# Mutating a nanobody against a DUF3192 domain-containing protein

The target was a DUF3192 domain-containing protein from Gammaproteobacteria.

Target sequence: MTARMLFIVVLFYSSTWASAMTAEQAHNLIQQQTPELLGDGSQLVSVYFFGKSHDLSVVGLERVGDDYLPIRWLVIIESQSVLGWYYPTEEFPVRFENGHLIFPKGTLVEDVNLLPHPPANITLENRVIPFYPASSTR

Starting nanobody sequence: QVQLVESGGGLVQPGGSLRLSCVASGFAVGRSFMNWFRQAPGKEREFVAGVTTLSNITYYADSVKGRFTVSRDDAKNTVYLQMNSLKPEDTGVYYCKRVGIRRGLDLWGQGTQVTVSS

In silico complex, binder last:
Amino acid sequence: MTARMLFIVVLFYSSTWASAMTAEQAHNLIQQQTPELLGDGSQLVSVYFFGKSHDLSVVGLERVGDDYLPIRWLVIIESQSVLGWYYPTEEFPVRFENGHLIFPKGTLVEDVNLLPHPPANITLENRVIPFYPASSTR
Amino acid sequence: QVQLVESGGGLVQPGGSLRLSCVASGFAVGRSFMNWFRQAPGKEREFVAGVTTLSNITYYADSVKGRFTVSRDDAKNTVYLQMNSLKPEDTGVYYCKRVGIRRGLDLWGQGTQVTVSS
């Protein structure tokens, strides 16, 4: 498995003292806490950071499937713990800002506010995408 | 209206180079999972190279690693395939593809012919 998913670095200004999470830091948390999302290591994995609001960070995880189809998760991290993920997602947000996922213009999406906690479902492009909580034991 | 148009193919000698272009309309390549495929006469389409949705992470078939490079230019909404050290085995029609998360959502270009012959 090649780990050419070395970085997406997105700089955000925040009114808090929290710093942006690097793609490598997000990947390490996922590998440590929810390695099943990374598969068996035979597929290329990309990690994208979309923003942080309060203690929540939103990360995109994309695997290149064996048939070269993308497989995508929207992973929600609270502080240094993977809370869970939305799966399967057909579209990534542009950013996570002020508790809200902001999608590209023209995306058919209801308002998605992750505070105080991620909703059980989001509706995106006429598909209901459920939230899967991460297990607390690894 | 959504489409992909490839160009830059041609006849080239072994060891030569070509740069293929794939111009997209109706969607942004910078937010798309983009692949190149090729098809030799009498064979199935085969994967050549690709680039991931939001990063410049690229991946290649073993047969082209080190010789081919994928890139994209978001300002021109174009994906490129730089082909160096071409071999007769590289002969075929080259297709640009926007990969959907399911096969029915794929978008293919019309293809551009590459012929490597002495």
């Amino acid at each position: 498995m090649t780990a050419r998913m070395l970085f997406i670095v997105v700089l955000f200004y925040s009114s808090t003292w929290a710093s942006a999470m690097t793609a490598e830091q997000a990947h390490n948390l996922i590998q440590q806490q929810t390695p099943e999302l990374l598969g068996d290591g035979s597929q290329l994995v990309s990690v994208y950071f979309f923003g942080k609001s309060h203690d929540l960070s939103v990360v995109g995880l994309e695997r290149v499937g064996d048939d070269y189809l993308p497989i995508r998760w929207l992973v929600i991290i609270e502080s240094q713990s993977v809370l869970g993920w939305y799966y399967p997602t057909e579209e990534f947000p542009v950013r996570f800002e002020n508790g809200h996922l902001i999608f590209p213009k023209g995306t058919l999406v209801e308002d998605v506010n992750l505070l105080p906690h991620p909703p059980a479902n989001i509706t995106l492009e006429n598909r209901v995408i459920p939230f899967y909580p991460a297990s607390s034991t690894r | 209206q959504v489409q992909l148009v490839e160009s830059g193919g041609g006849l080239v000698q072994p060891g030569g180079s070509l740069r293929l272009s794939c111009v997209a309309s109706g969607f942004a390549v910078g937010r798309s999972f983009m692949n190149w495929f090729r098809q030799a006469p009498g064979k199935e389409r085969e994967f050549v190279a690709g680039v991931t949705t939001l990063s410049n992470i690229t991946y290649y078939a073993d047969s082209v690693k080190g010789r081919f490079t994928v890139s994209r230019d978001d300002a021109k909404n174009t994906v490129y395939l730089q082909m160096n050290s071409l071999k007769p085995e590289d002969t075929g029609v080259y297709y640009c593809k926007r990969v959907g998360i399911r096969r029915g959502l794929d978008l293919w270009g019309q293809g551009t012919q590459v012929t490597v012959s002495s």

All structures and effects on binding were computed rather than measured, and may be mistaken.

Round 1. Mutating the nanobody from R to N at position 103 (numbered sequentially along the chain) was predicted to be neutral. In CDR3, R103 had formed a salt bridge with target D67, whereas the shorter, uncharged asparagine only grazed target E90. The binder also lost the salt bridge from R31 to target E91 and the contact from I101 to target E90. The contacts did not explain why these losses cost so little. The starting design remained the running best.

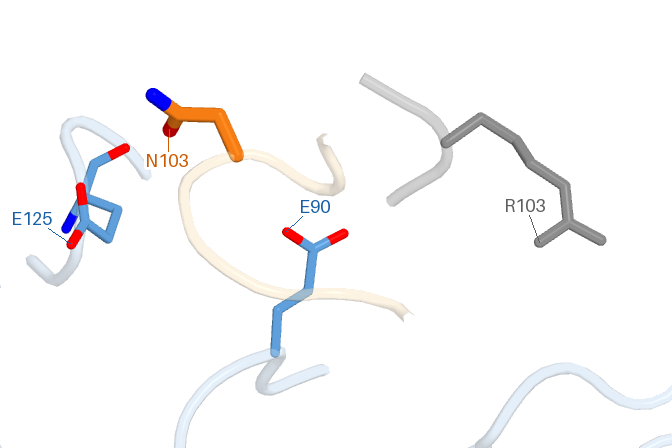
R to N at position 103 near target E90 and E125, with the old binder overlaid on the new pose, the old side chain in gray, the new one in orange and target residues in blue. In every panel, a dashed line is a polar contact in that particular model; some don't hold up in repeat predictions, and the text doesn't count them.

Round 2. Changing L to V at position 54 was predicted to destabilize the complex severely. This CDR2 leucine had rested against an aromatic cluster formed by target Y48, F50 and F92, and the variant could not be placed reliably on the target. Valine is also hydrophobic, but it is shorter and branches closer to the backbone, so it may have been unable to reach the rings. L54 was kept.

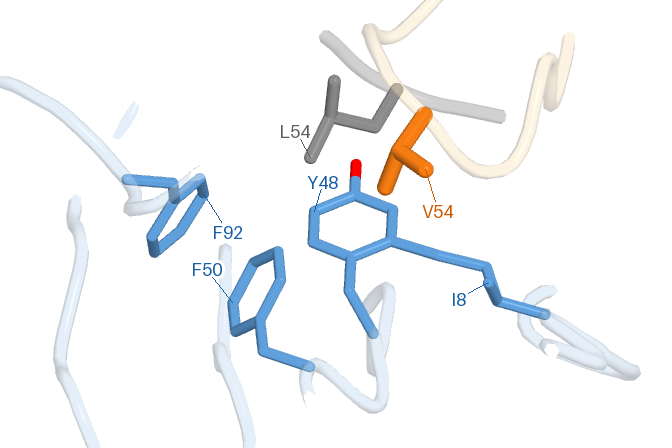
L to V at position 54, overlaid on the earlier pose, with target Y48, F50 and F92.

Round 3. The mutation of I to R at position 101, in CDR3, was predicted to be neutral. Isoleucine had lain against target E90, while arginine formed salt bridges with target E91 and E125, and binder V99 lost its contact with target L69. The new charge pairs may only have repaid that loss and the cost of drawing charged groups away from water. The running best did not change.

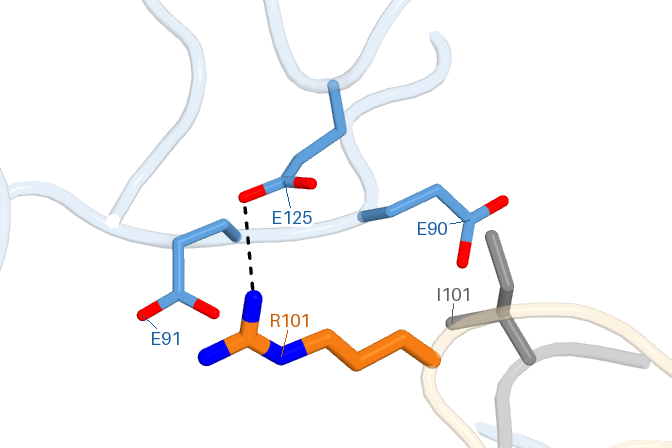
I to R at position 101, with the old binder overlaid on the new pose beside target E90, E91 and E125.

Round 4. Two mutations, T to D at position 53 and R to Y at position 103, were together predicted to be strongly deleterious. In CDR2, T53 had hydrogen-bonded to target E62 and R72, with its backbone also bonding to E62, while R103 had paired with target D67. The variant gave no dependable binding geometry. Placing a negative aspartate beside E62 could have disrupted the polar network, but its effect could not be separated from that of the tyrosine. Both mutations were dropped.

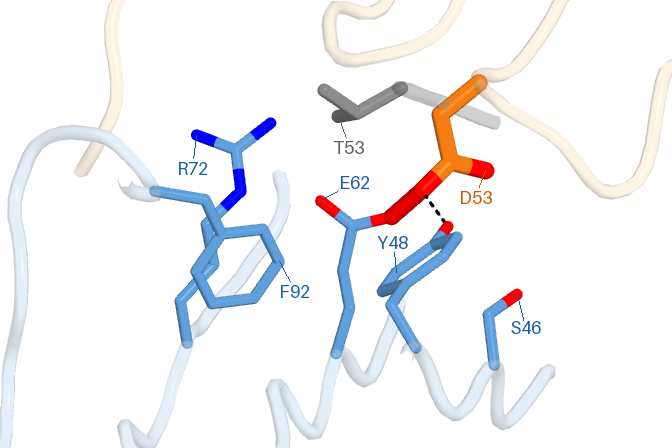
T to D at position 53, with target S46, Y48, E62, R72 and F92.

Round 5. Going from I to F at position 101 was predicted to leave stability about the same. Phenylalanine leaned on target E90 just as isoleucine had. The larger ring found no additional partner, which suggested that extra hydrophobic bulk had little to offer beside this acidic loop. The running best retained isoleucine.

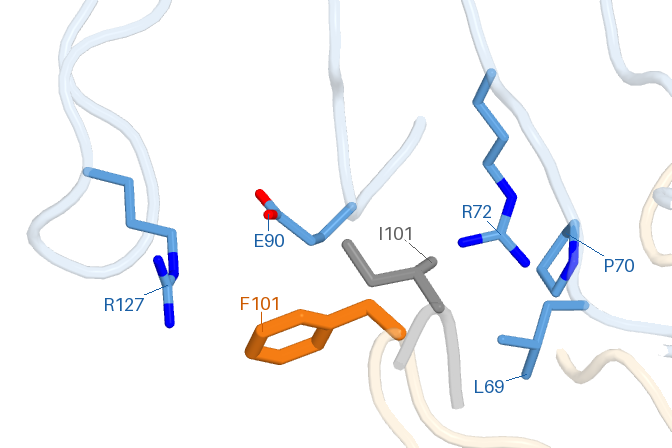
I to F at position 101, with target L69, P70, R72, E90 and R127.

Round 6. Mutating R to Y at position 102 was predicted to stabilize the complex. This CDR3 arginine had made a salt bridge with target E90, but it had also sat near the positive charge of target R127. Tyrosine lay against both residues, and neighboring binder I101 gained contacts with target P88 and T89. An uncharged ring probably suited this patch of mixed charges because it supplied contact surface without repulsion. The variant became the running best.

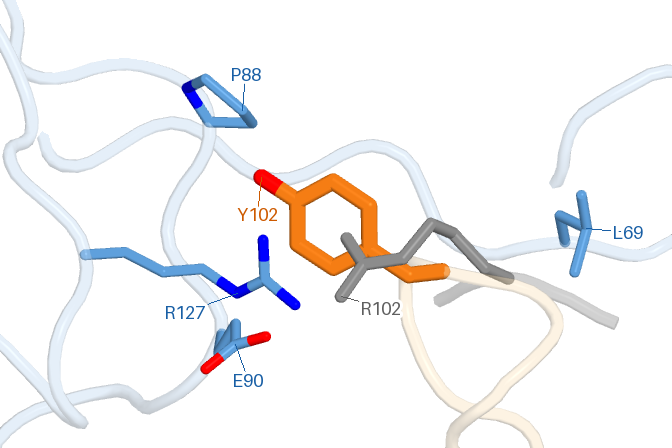
R to Y at position 102, with target L69, P88, E90 and R127.

Round 7. For R to V at position 31, the prediction was a large destabilization. From CDR1, R31 had formed a salt bridge with target E91, donated hydrogen bonds to the backbone of target F92 and P93, and rested on target P104. Valine kept only a glancing contact with P104. A short nonpolar side chain has neither the charge nor the hydrogen-bond donors for this site, which likely accounted for the loss. R31 stayed.

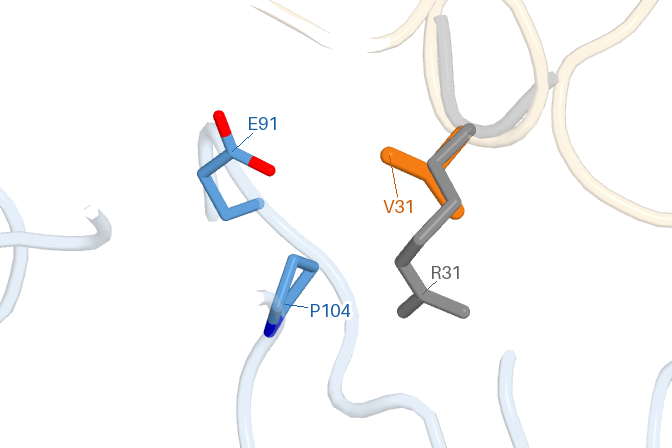
R to V at position 31, with the old binder overlaid on the new pose beside target E91 and P104.

Round 8. The combination of I to T at position 101 and Y to R at position 102 was predicted to be deleterious. I101 had contacted target P70, P88, T89 and E90, of which threonine retained only E90. Arginine touched target E90 and R127 as tyrosine had, but brought positive charge back beside R127. Renewed repulsion would fit round 6, although the threonine may also have contributed. Neither mutation was carried forward.

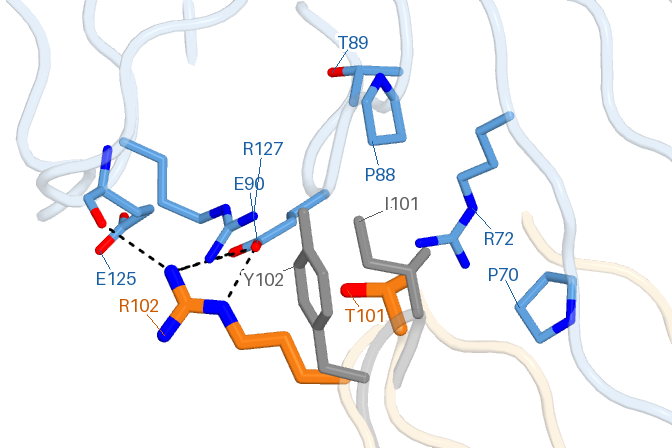
I to T at position 101 and Y to R at position 102, with target P70, P88, T89, E90 and R127.

Round 9. Changing S to F at position 55 was predicted to be highly deleterious. The small CDR2 serine had only brushed target S46, yet with phenylalanine there the complex could not be modelled with confidence. There may have been no room for a ring, or the mutation may have distorted the loop carrying binder T53 and L54. A residue with little direct contact can still be hard to replace, and serine was retained.

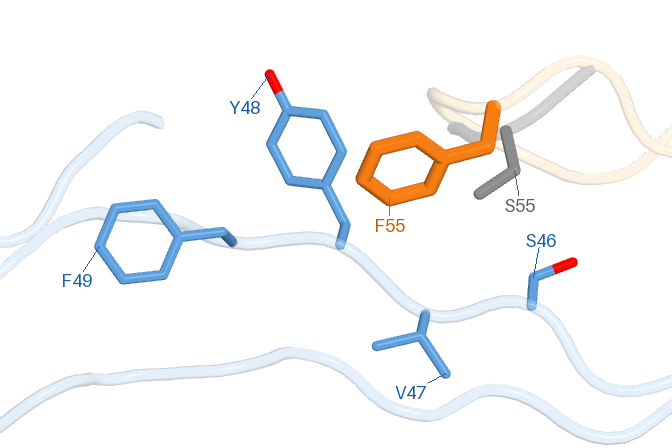
S to F at position 55, overlaid on the earlier pose, with target S46, V47, Y48 and F49.

Round 10. The mutation of T to M at position 52, also in CDR2, was predicted to be beneficial. Threonine had scarcely reached target S46, E62 and V64. Methionine settled against all of them as well as target V45 and R63, and binder T53 gained contact with target F92. The long, flexible side chain apparently filled space over the target's strands that threonine had left open. This mutation joined Y102 in the running best.

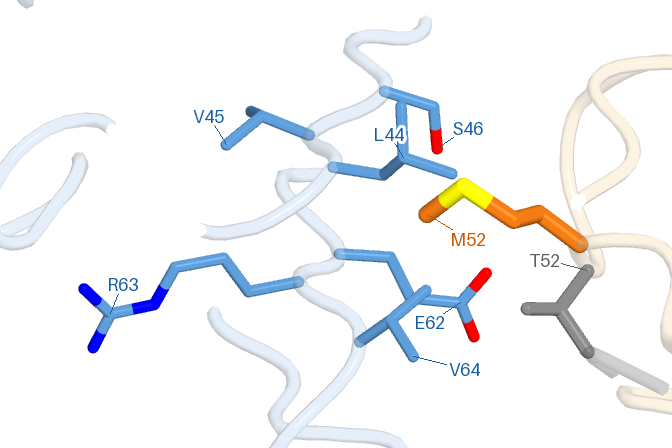
T to M at position 52, with target V45, S46, E62, R63 and V64.

Round 11. Made together, V to A at position 99 and I to V at position 101 were predicted to stabilize the complex. Both shortened CDR3 side chains. A99 kept contact with target L69 but gave up P70. V101 still touched target R72 and E90 and preserved a backbone hydrogen bond to E90, while losing P70, P88 and T89. Binder Y102 now reached target P88. The smaller residues may have let the loop sit more comfortably, but the contacts alone did not explain the gain, and neither mutation could be credited separately. Both entered the running best.

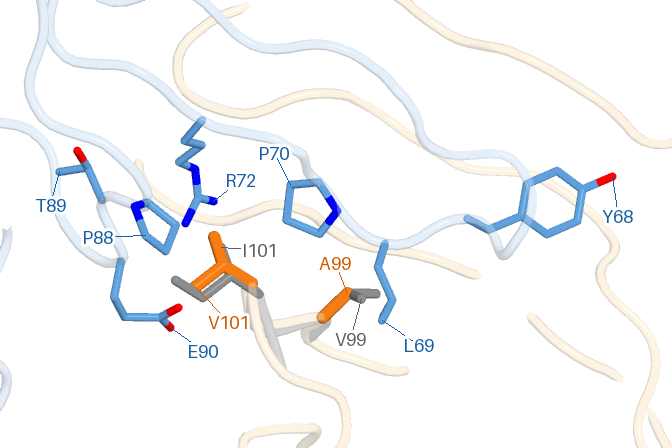
V to A at position 99 and I to V at position 101, with target L69, P70, R72, P88, T89 and E90.

Round 12. Pairing F to I at position 33 with I to K at position 57 was predicted to destabilize the complex greatly. In CDR1, F33 had covered target E62, V64, L69 and P70, whereas isoleucine reached only E62 and P70. In CDR2, K57 preserved the contact with target L44 and added a hydrogen bond to the backbone of target V45. Elsewhere, binder R31 and M52 gained contacts, but T53 lost a backbone hydrogen bond to target Y48, L54 parted from target F50, and A99 from target L69. This round alone could not apportion the damage, and the pair was discarded.

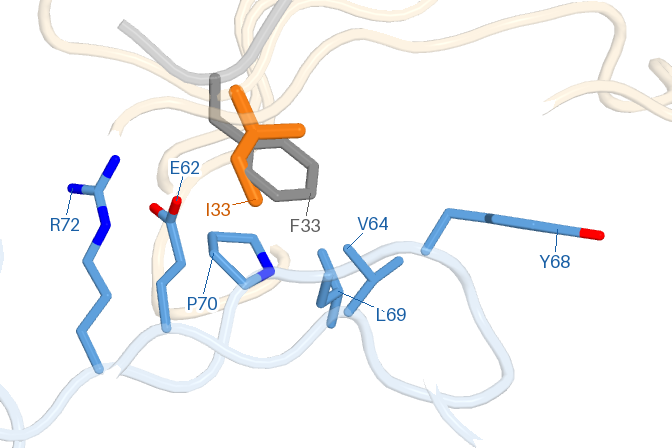
F to I at position 33 in the double mutant, with target E62, V64, L69 and P70.

Round 13. On its own, F to I at position 33 was predicted to be strongly deleterious. Isoleucine again held target E62 and P70 while losing V64 and L69, and binder M52 exchanged its contact with target R63 for one with L44. This mutation was therefore enough to produce a large predicted loss without the lysine. The broad face of phenylalanine probably spanned this mostly nonpolar patch in a way that a branched aliphatic side chain could not. F33 was kept.

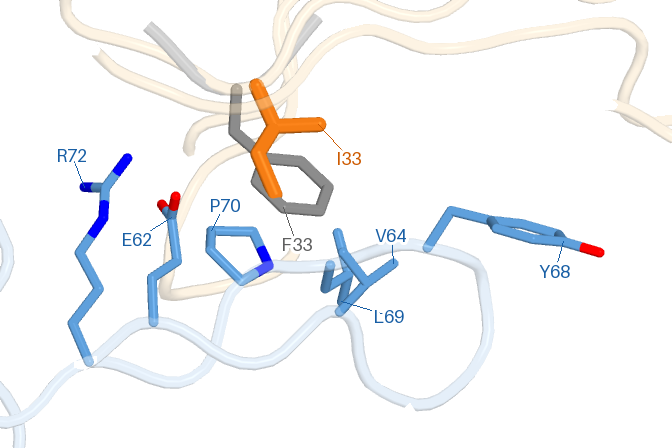
F to I at position 33 alone, with target E62, V64, L69 and P70.

Round 14. Mutating R to K at position 31 along with A to V at position 99 was predicted to destabilize the complex sharply. Despite its positive charge, lysine lost all of arginine's contacts with target E91, F92, P93 and P104, and merely skimmed target V94. V99 touched target P70 in addition to L69. Binder S55 gained a hydrogen bond to target S46 and Y102 a contact with target E90, while F33 lost target L69 and T53 its backbone bond to target Y48. The mutations were not separated, but together with round 7 the result suggested that position 31 needed arginine's forked guanidinium group, which can donate hydrogen bonds across a wider span than lysine's amine. The running best stood.

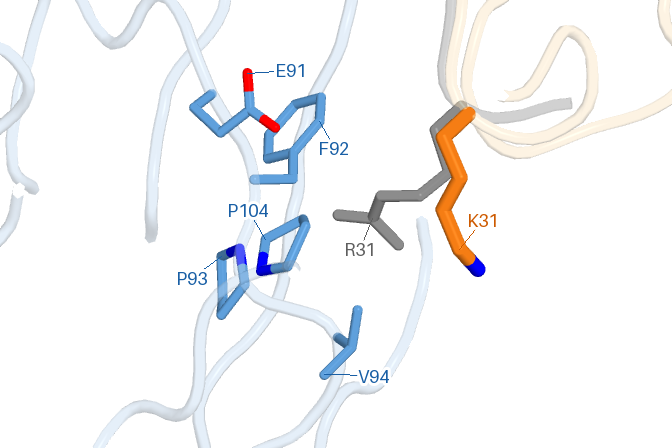
R to K at position 31, with target E91, F92, P93, V94 and P104.

Round 15. The single mutation of I to K at position 57 was predicted to be neutral. Lysine lay against target L44 as isoleucine had, presumably using the hydrocarbon part of its side chain, and hydrogen-bonded to the backbone of target V45. Binder M52 also picked up contacts with target L44 and V45. These additions brought no clear benefit, perhaps because the new hydrogen bond merely replaced one to water. The result pointed again to position 33 as the main source of the loss in round 12, and I57 was retained.

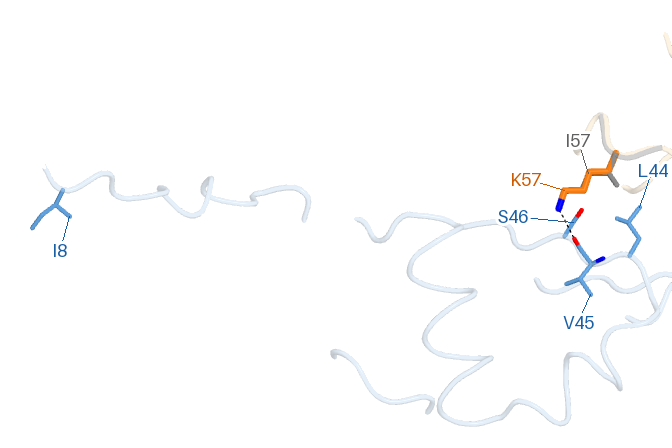
I to K at position 57, with target L44, V45 and S46.

The best design overall came from round 11. It carried T to M at position 52, V to A at position 99, I to V at position 101 and R to Y at position 102. Its interface was modelled with confidence, and its complex was predicted to be far more stable than that of the starting nanobody.

Final sequence: QVQLVESGGGLVQPGGSLRLSCVASGFAVGRSFMNWFRQAPGKEREFVAGVMTLSNITYYADSVKGRFTVSRDDAKNTVYLQMNSLKPEDTGVYYCKRAGVYRGLDLWGQGTQVTVSS

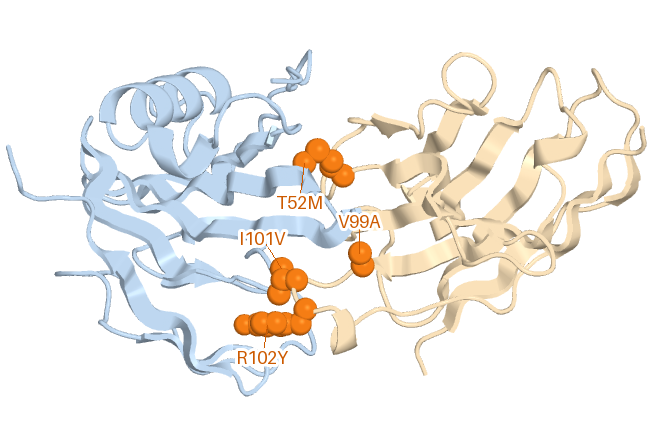
The whole final complex, with the target in pale blue, the binder in pale orange and the side chains that differ from the start as orange spheres.

In CDR1 and CDR2, the predictions favored side chains closely matched to their sites. These were arginine at position 31 for target E91 and the adjoining backbone, an aromatic ring at 33 over target V64, L69 and P70, a long, flexible methionine at 52 against the strands, and leucine at 54 for the aromatic cluster. The favored design also kept an uncharged hydrogen-bonding threonine at 53 beside target E62 and R72, and a small serine at 55. Binder N35, F47 and Y59 all contacted target Y68, although none was varied.

In CDR3, the predictions favored an uncharged tyrosine at position 102 beside target R127, and the compact pairing of alanine at 99 with valine at 101. Positions 57, 101 and 103 each tolerated a change in charge, but added salt bridges or hydrogen bonds did not guarantee a gain. The predictions argued against positive charge at 102, a bulky ring at 55 and, less certainly, an acid at 53. They also argued against seemingly conservative replacements at 33, 54 and probably 31, where reach and shape appeared to matter as much as chemical class.